Edits to a minibinder against a bacterial HxlR family transcriptional regulator

The target is a bacterial transcriptional regulator of the HxlR family.

Target sequence: MSTHVEARFFQCPVDAGLALMAGKWKPRLLWKLYRYQTMRFGQFKRMLPDITDKMLTQQLRELEADGLITRRVYPVVPPKVEYTLSAFGKTLEPVIAAIATWGETHEQEIRSHLELHDVALQEKSS

Starting binder sequence: LEGYDYTEDDIKVFDLLETAIEFGDTALAIDALRNAARDGAPKESFAVFAEYIEEQRDKLGDSVNIDWDRVLAIVRRLAQ

Predicted structure:
């Protein structure tokens, strides 16, 4: 465990930069928090309808455990839980924004490559 | 609602219901209830969800685009 972590940080800064925020869901969840400041579980689900409840729960727990988001329970009836960026989590905004800008700028080229990829996969499975 | 011991799973369902009502999204409300049932939520939870939905209907009525009758029929059946 510590040898693996040590190797990632000492050998490649890109591995360090990806360590806490990479994956299918975490950059998308962080992006919503940069855009909307405060999010509840249901709001995440509505904005990311392809994520399951179980996966969303797991992703939010990991982001909280890694110190990127803060979970706050309000003592109302029924209780409400809100998620916000931590001070550490806010430092990732330029990185996530750059990903969003690149995706927006090159959307058509990205789309065309993904469509070619889907065709190739269908032909191989035939 | 007051005095009920809310589980973490209950809180997520309330949050989904609140969001569904906020956005007038009847399908989201129905999916939240059905998924909770599939995941083994106890009947007592659905009784509390029904109470919440009834209170929101009484408060909001036609001001939101929710099919209250359909949502209530589903949650009441799950509470049986």
């Amino acid at each position: 465990m510590s040898t693996h972590v040590e190797a990632r940080f000492f050998q490649c800064p890109v591995d360090a930069g990806l360590a806490l925020m990479a994956g299918k869901w975490k950059p998308r969840l962080l992006w919503k928090l940069y855009r909307y400041q405060t999010m509840r579980f249901g709001q995440f689900k509505r904005m990311l309808p392809d994520i399951t409840d179980k996966m969303l729960t797991q992703q939010l727990r990991e982001l909280e455990a890694d110190g990127l988001i803060t979970r706050r329970v309000y003592p109302v009836v029924p209780p409400k839980v809100e998620y916000t960026l931590s001070a550490f989590g806010k430092t990732l905004e330029p990185v996530i924004a750059a990903i969003a800008t690149w995706g927006e700028t090159h959307e058509q080229e990205i789309r065309s490559h993904l469509e070619l990829h889907d065709v190739a996969l269908q032909e191989k499975s035939s | 609602l007051e005095g009920y011991d809310y589980t973490e799973d209950d809180i997520k369902v309330f949050d989904l219901l609140e969001t569904a009502i906020e956005f007038g999204d009847t399908a989201l409300a129905i999916d939240a209830l059905r998924n909770a049932a599939r995941d083994g939520a106890p009947k007592e939870s659905f009784a509390v969800f029904a109470e919440y939905i009834e209170e929101q209907r009484d408060k909001l009525g036609d001001s939101v685009n929710i099919d209250w009758d359909r949502v209530l029929a589903i949650v009441r059946r799950l509470a049986q």

All structures and binding effects described here are computed predictions, and experiments might show something different.

The first design changes binder Lys12 to Gln, and its predicted binding parallels that of the starting sequence. In helix 1, Lys12 lies against target Phe41 and Thr57 and hydrogen bonds to Thr57, but its positive charge is close to target Arg61. Gln keeps the hydrogen bond and the Phe41 contact while giving up both the charge and the packing against Thr57, effects that may cancel. The starting sequence remains the template, meaning the best design so far, on which new edits are made.

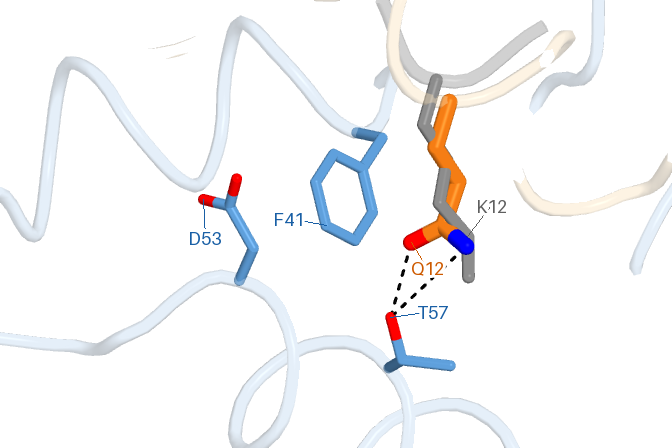
Binder Lys12 to Gln near target Phe41, Asp53 and Thr57, with the old side chain in gray, the new one in orange and target residues in blue. Only one of the repeated predictions is pictured each time, with dashes for its possible hydrogen bonds; the text counts only contacts that most of the models share.

With Tyr6 changed to Thr, the binder is predicted to underperform the template. Tyr6, in the loop before helix 1, rests on target Pro78 and Pro79, whereas Thr reaches only Pro79. Aromatic rings stack well on proline, and the smaller side chain probably leaves too much of this target loop uncovered. Tyr6 stays.

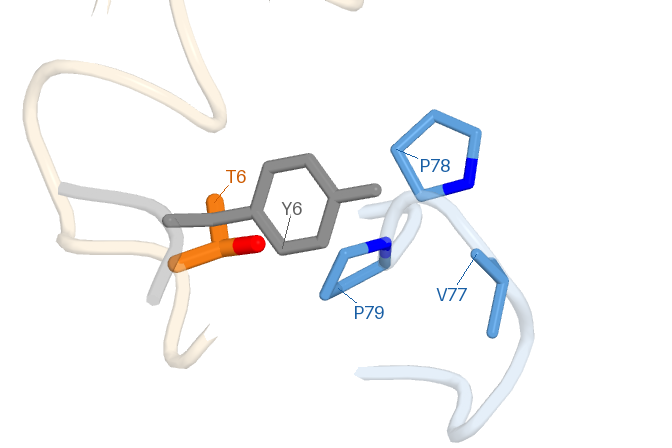
Binder Tyr6 to Thr beside target Val77, Pro78 and Pro79.

Changing binder Tyr6 to Arg, Glu8 to Phe and Leu16 to Arg greatly weakens predicted binding, and the edits are dropped. The variant cannot be placed reliably on the target, so only the old contacts offer clues. The edits remove the ring on the target prolines and the salt bridge from Glu8 to target Arg71. They also put a positive charge where Leu16 fits against target Phe41, Gly42 and Lys45. Any of these could contribute.

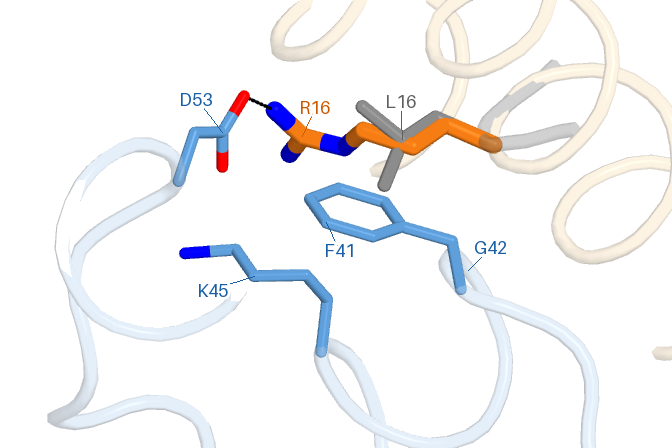
Binder Leu16 to Arg among target Phe41, Gly42, Lys45 and Asp53.

If binder Phe14 to Ile and Asp15 to Ser are tested together, the design should come out ahead of the template. Position 14 touches target Pro78 with either side chain. Asp15 forms a salt bridge with target Arg40 and a hydrogen bond to the backbone of Gly42; Ser lets go of Arg40 and bonds to the backbone of both Phe41 and Gly42. Binder Tyr6, Ile11 and Thr19 gain contacts with target Val77, Val81 and Gln43, respectively. A small hydroxyl side chain may let helix 1 sit more snugly, although neither edit is tested alone. This design becomes the template.

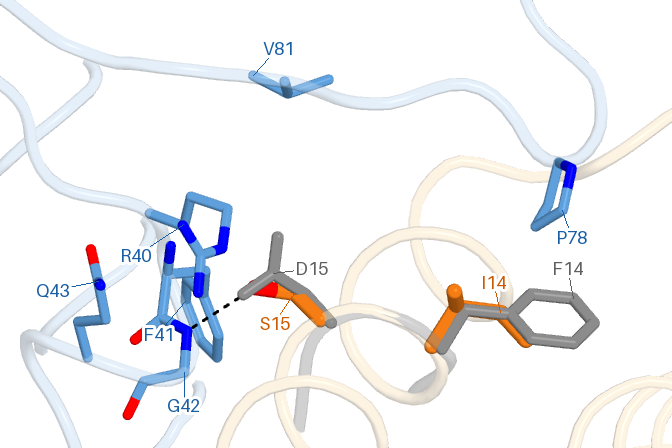
Binder Asp15 to Ser and Phe14 to Ile, with target Arg40 through Gln43, Pro78 and Val81.

Changing Lys12 to Pro, Phe23 to His and Leu28 to Phe is expected to leave the binder holding the target far less tightly. Pro12 keeps the contact with target Phe41 but loses Thr57. His23 has no stable partner, whereas Phe23 lies against target Arg46. The binder also shifts on the target, and position 28 meets Pro79 instead of Arg46. The loss cannot be assigned to one edit, and the template stands.

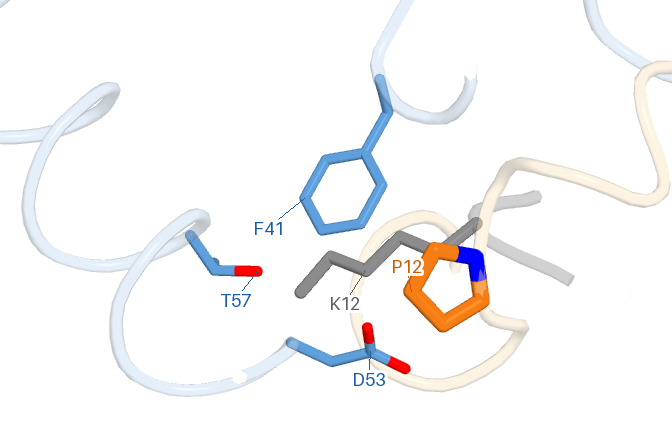
Binder Lys12 to Pro near target Phe41, Asp53 and Thr57.

Following just Lys12 to Pro and Phe23 to His in the binder, the modelled complex again shows severely impaired binding, so the loss does not require Phe28. Pro12 once more lacks the hydrogen bond to target Thr57. His23 now touches target Arg46 and hydrogen bonds to it, yet binding is not predicted to recover. Either edit could be responsible, and the pair is rejected.

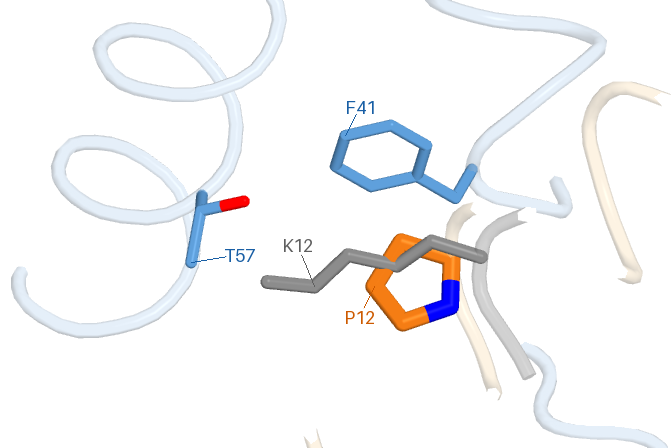
Binder Lys12 to Pro beside target Phe41 and Thr57.

The design with binder Ser15 to Asp, Thr19 to Asp and Pro42 to Ser falls far below the template in predicted binding and is not kept. Asp15 regains its salt bridge to target Arg40. Asp19 pairs with target Arg40 and Arg46 but lacks the hydrogen bond that Thr makes to the Gln43 backbone, and binder Asp25 loses its own bridge to Arg46. Binder position 42 makes no lasting contact either way. The new salt bridges may not repay the cost of stripping water from carboxylates and crowding them near binder Glu18 and Glu22.

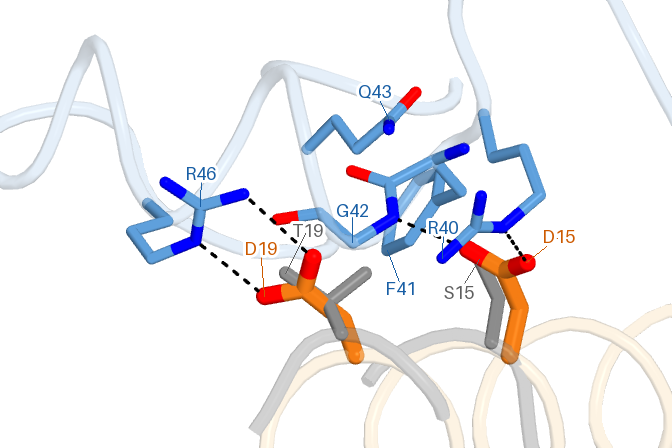
Binder Thr19 to Asp and Ser15 to Asp, with target Arg40 through Gln43 and Arg46.

With Glu8 to Tyr, Ile11 to Met and Leu28 to Glu in place, the binder is predicted to underperform the template by a wide margin. No dependable binding arrangement emerges. In the template, Glu8 pairs with target Arg71, Ile11 nestles against target Pro79 and Val81, and Leu28 touches target Arg46. Losing the salt bridge while disturbing the nonpolar contacts could explain the result, and the edits are discarded.

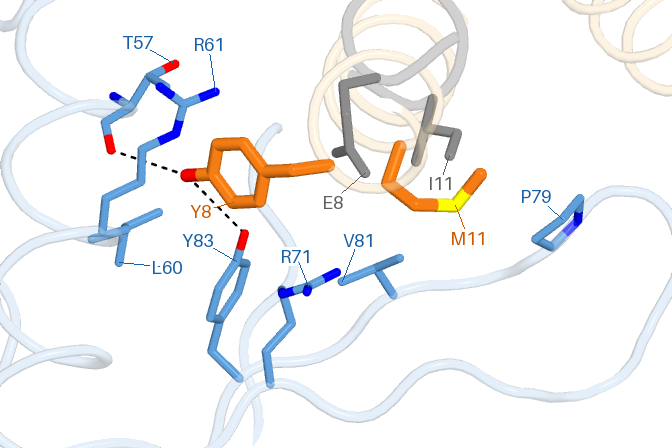
Binder Glu8 to Tyr and Ile11 to Met, with target residues including Arg61, Arg71, Pro79 and Val81.

Changing binder Gly3 to Tyr, Asp5 to Glu and Tyr6 to Phe weakens computed binding, so the template is retained. Loop positions 3 and 5 have no consistent contact before or after, and Phe6 covers target Val77, Pro78 and Pro79 just as Tyr does. The contacts do not explain this loss.

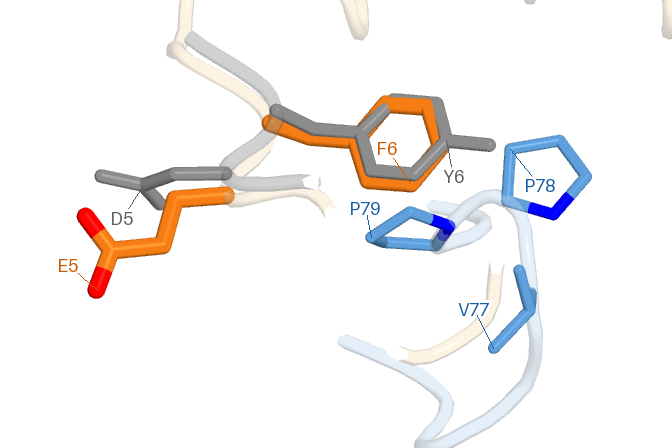
Binder Tyr6 to Phe and Asp5 to Glu, with target Val77, Pro78 and Pro79.

If binder Leu1 to Tyr, Ile11 to Phe and Ser15 to Asn are tested together, the design should come out far behind the template. Its position on the target is uncertain. In the template, Leu1 has no regular partner, while Ile11 meets target Pro79 and Val81 and Ser15 bonds to the target backbone. Larger side chains may not fit at those close-set sites. None of the edits is kept.

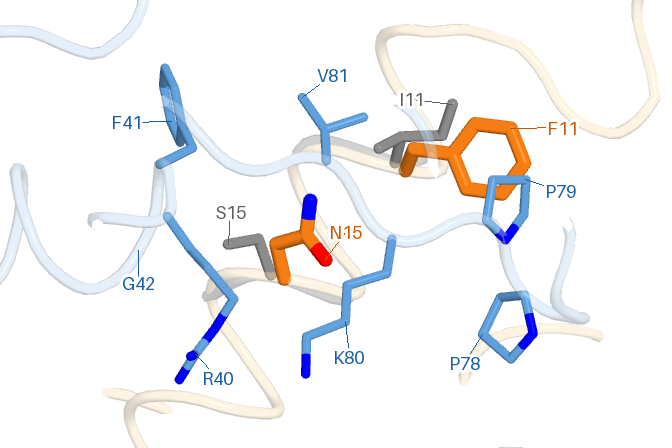
Binder Ser15 to Asn and Ile11 to Phe, overlaid on the template's pose, with target Arg40 through Gly42 and Pro78 through Val81.

Changing Ile11 to Leu, Lys12 to Pro and Ile14 to Phe is expected to leave the binder holding the target more tightly. Leu11 keeps target Pro79 and Val81, the restored Phe14 keeps Pro78, and Pro12 touches only Phe41. Elsewhere, binder Ser15 gains packing against target Phe41, and binder Glu2 and Asn35 reach target Val77 and Asp53, respectively. Binder Tyr6 loses Val77, and Thr19 loses its bond to target Gln43. A better nonpolar fit and removal of the charge near target Arg61 may both help, but their shares are unknown. This design becomes the template, showing that proline, often disruptive in a helix, can be accommodated here.

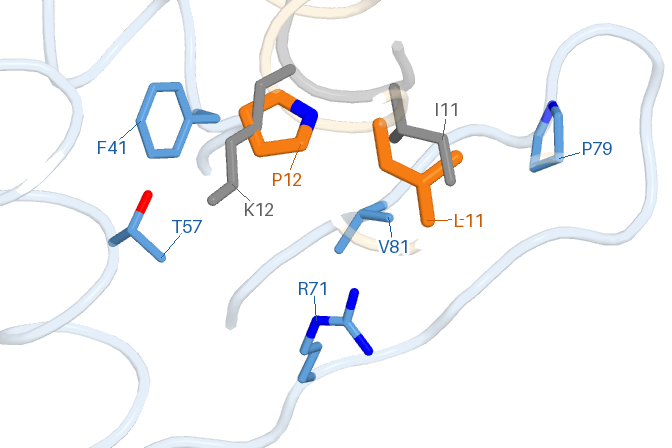
Binder Ile11 to Leu and Lys12 to Pro, with target Phe41, Thr57, Arg71, Pro79 and Val81.

Following binder Phe14 to Tyr, the modelled complex shows impaired binding. Both rings lie against target Pro78, and the contact with target Val77 passes from binder Glu2 to Tyr6. These changes offer no clear cause, though the added hydroxyl may be poorly suited to a nonpolar site. Phe14 stays.

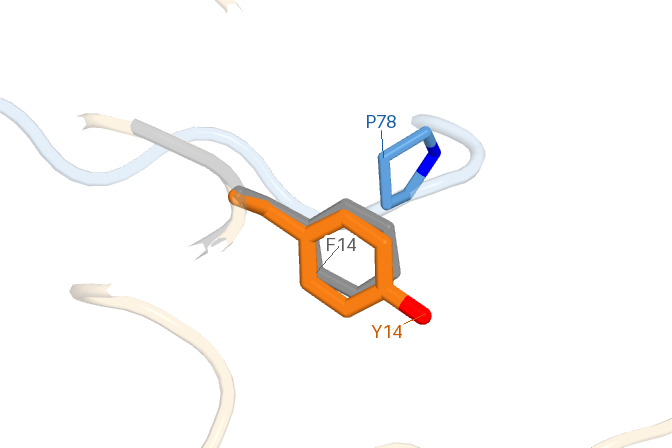
Binder Phe14 to Tyr beside target Pro78.

The design with binder Asp39 to Glu and Tyr52 to Glu greatly underperforms the template in predicted binding and is set aside. It yields no trustworthy model of the complex. Asp39, in helix 2, only grazes target Lys54, and Glu preserves its charge. Tyr52, in helix 3, rests on target Pro78, so exchanging its ring for a carboxylate is the likelier cause, although that edit is not isolated.

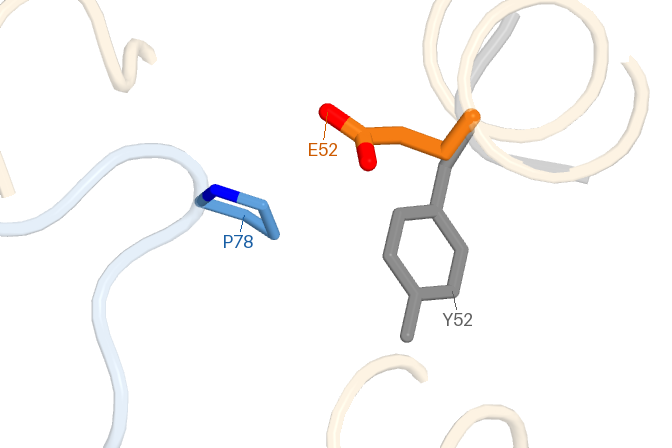
Binder Tyr52 to Glu, overlaid on the template's pose, beside target Pro78.

With Pro12 to Glu and Leu16 to Trp in place, the binder is predicted to perform far worse than the template, which is retained. Pro12 and Leu16 both touch target Phe41, and Leu16 also meets Gly42 and Lys45. The new contacts cannot be established, but Trp may be too bulky for this site, and Glu would bring a charge next to the target's aromatic ring.

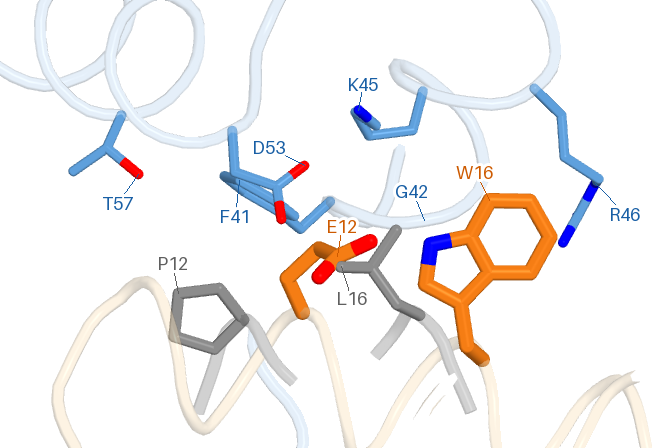
Binder Leu16 to Trp and Pro12 to Glu, with target residues including Phe41, Gly42, Lys45 and Thr57.

Changing binder Phe23 to His alone sharply weakens computed binding, and Phe23 is kept. His still touches target Arg46, but its smaller, more polar ring is probably a poorer partner for the flat, charged end of arginine. The binder's opening loop also changes its contacts, with Tyr6 losing target Pro78. This result points to His23 as a likely cause of the earlier losses in which it accompanies Pro12.

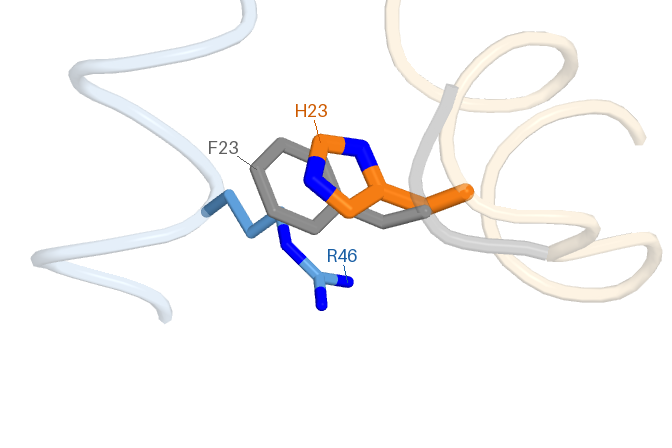
Binder Phe23 to His beside target Arg46.

If binder Leu28 to Phe is tested alone, it should come out ahead of the template. In this template, Leu28 in helix 2 makes only glancing contact with target Lys45, whereas Phe lies against both Lys45 and Arg46. The ring can cover their long side chains and may attract their positive charges. This apparently outweighs the lost contacts of binder Glu2 with target Val77 and binder Asn35 with target Asp53, and the edit is kept.

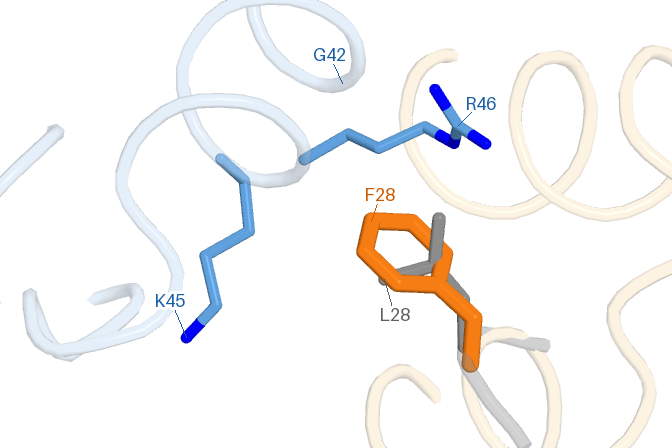
Binder Leu28 to Phe near target Gly42, Lys45 and Arg46.

This design is the best overall, with a confidently modelled interface and far better predicted binding than the start. Its net edits are Ile11 to Leu, Lys12 to Pro, Asp15 to Ser and Leu28 to Phe.

Final binder sequence: LEGYDYTEDDLPVFSLLETAIEFGDTAFAIDALRNAARDGAPKESFAVFAEYIEEQRDKLGDSVNIDWDRVLAIVRRLAQ

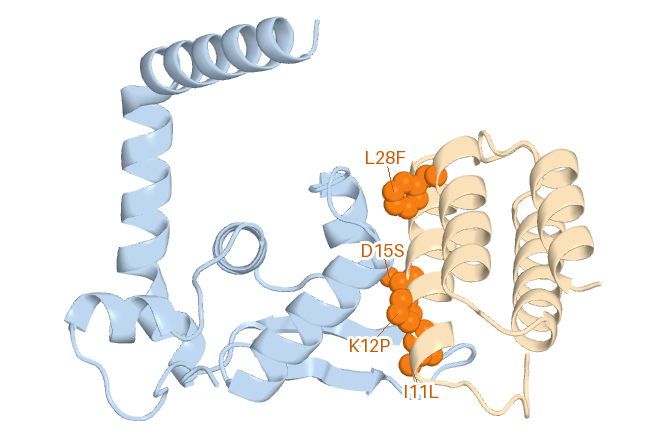
The final complex, with the target in pale blue, the binder in pale orange and side chains that differ from the start as orange spheres.

For this target, the predictions favor a binder that covers two patches with aromatic and nonpolar side chains. At target Pro78, Pro79 and Val81, they favor binder Tyr6, Phe14 and Tyr52, with an aliphatic residue such as Leu at position 11. At target Lys45 and Arg46, they favor Phe at binder positions 23 and 28. Between the patches, target Phe41 and Gly42 appear best served by a small hydrogen-bonding Ser at binder position 15 and by Leu at 16, while position 12 needs no positive charge and accepts Pro. Salt bridges complete the modelled interface, joining binder Glu8 to target Arg71, Asp9 to target Arg61, Glu18 to target Arg40 and Lys80, and Glu22 to target Arg40.

Predictions for single edits argue against Thr at binder position 6, Tyr at 14 and especially His at 23. With less certainty, because the edits come in groups, they also disfavor bulky or charged residues at 16, larger residues at 11 and 15, Asp at 15 and 19, Glu at 28 or 52, and aromatic replacements for Glu8.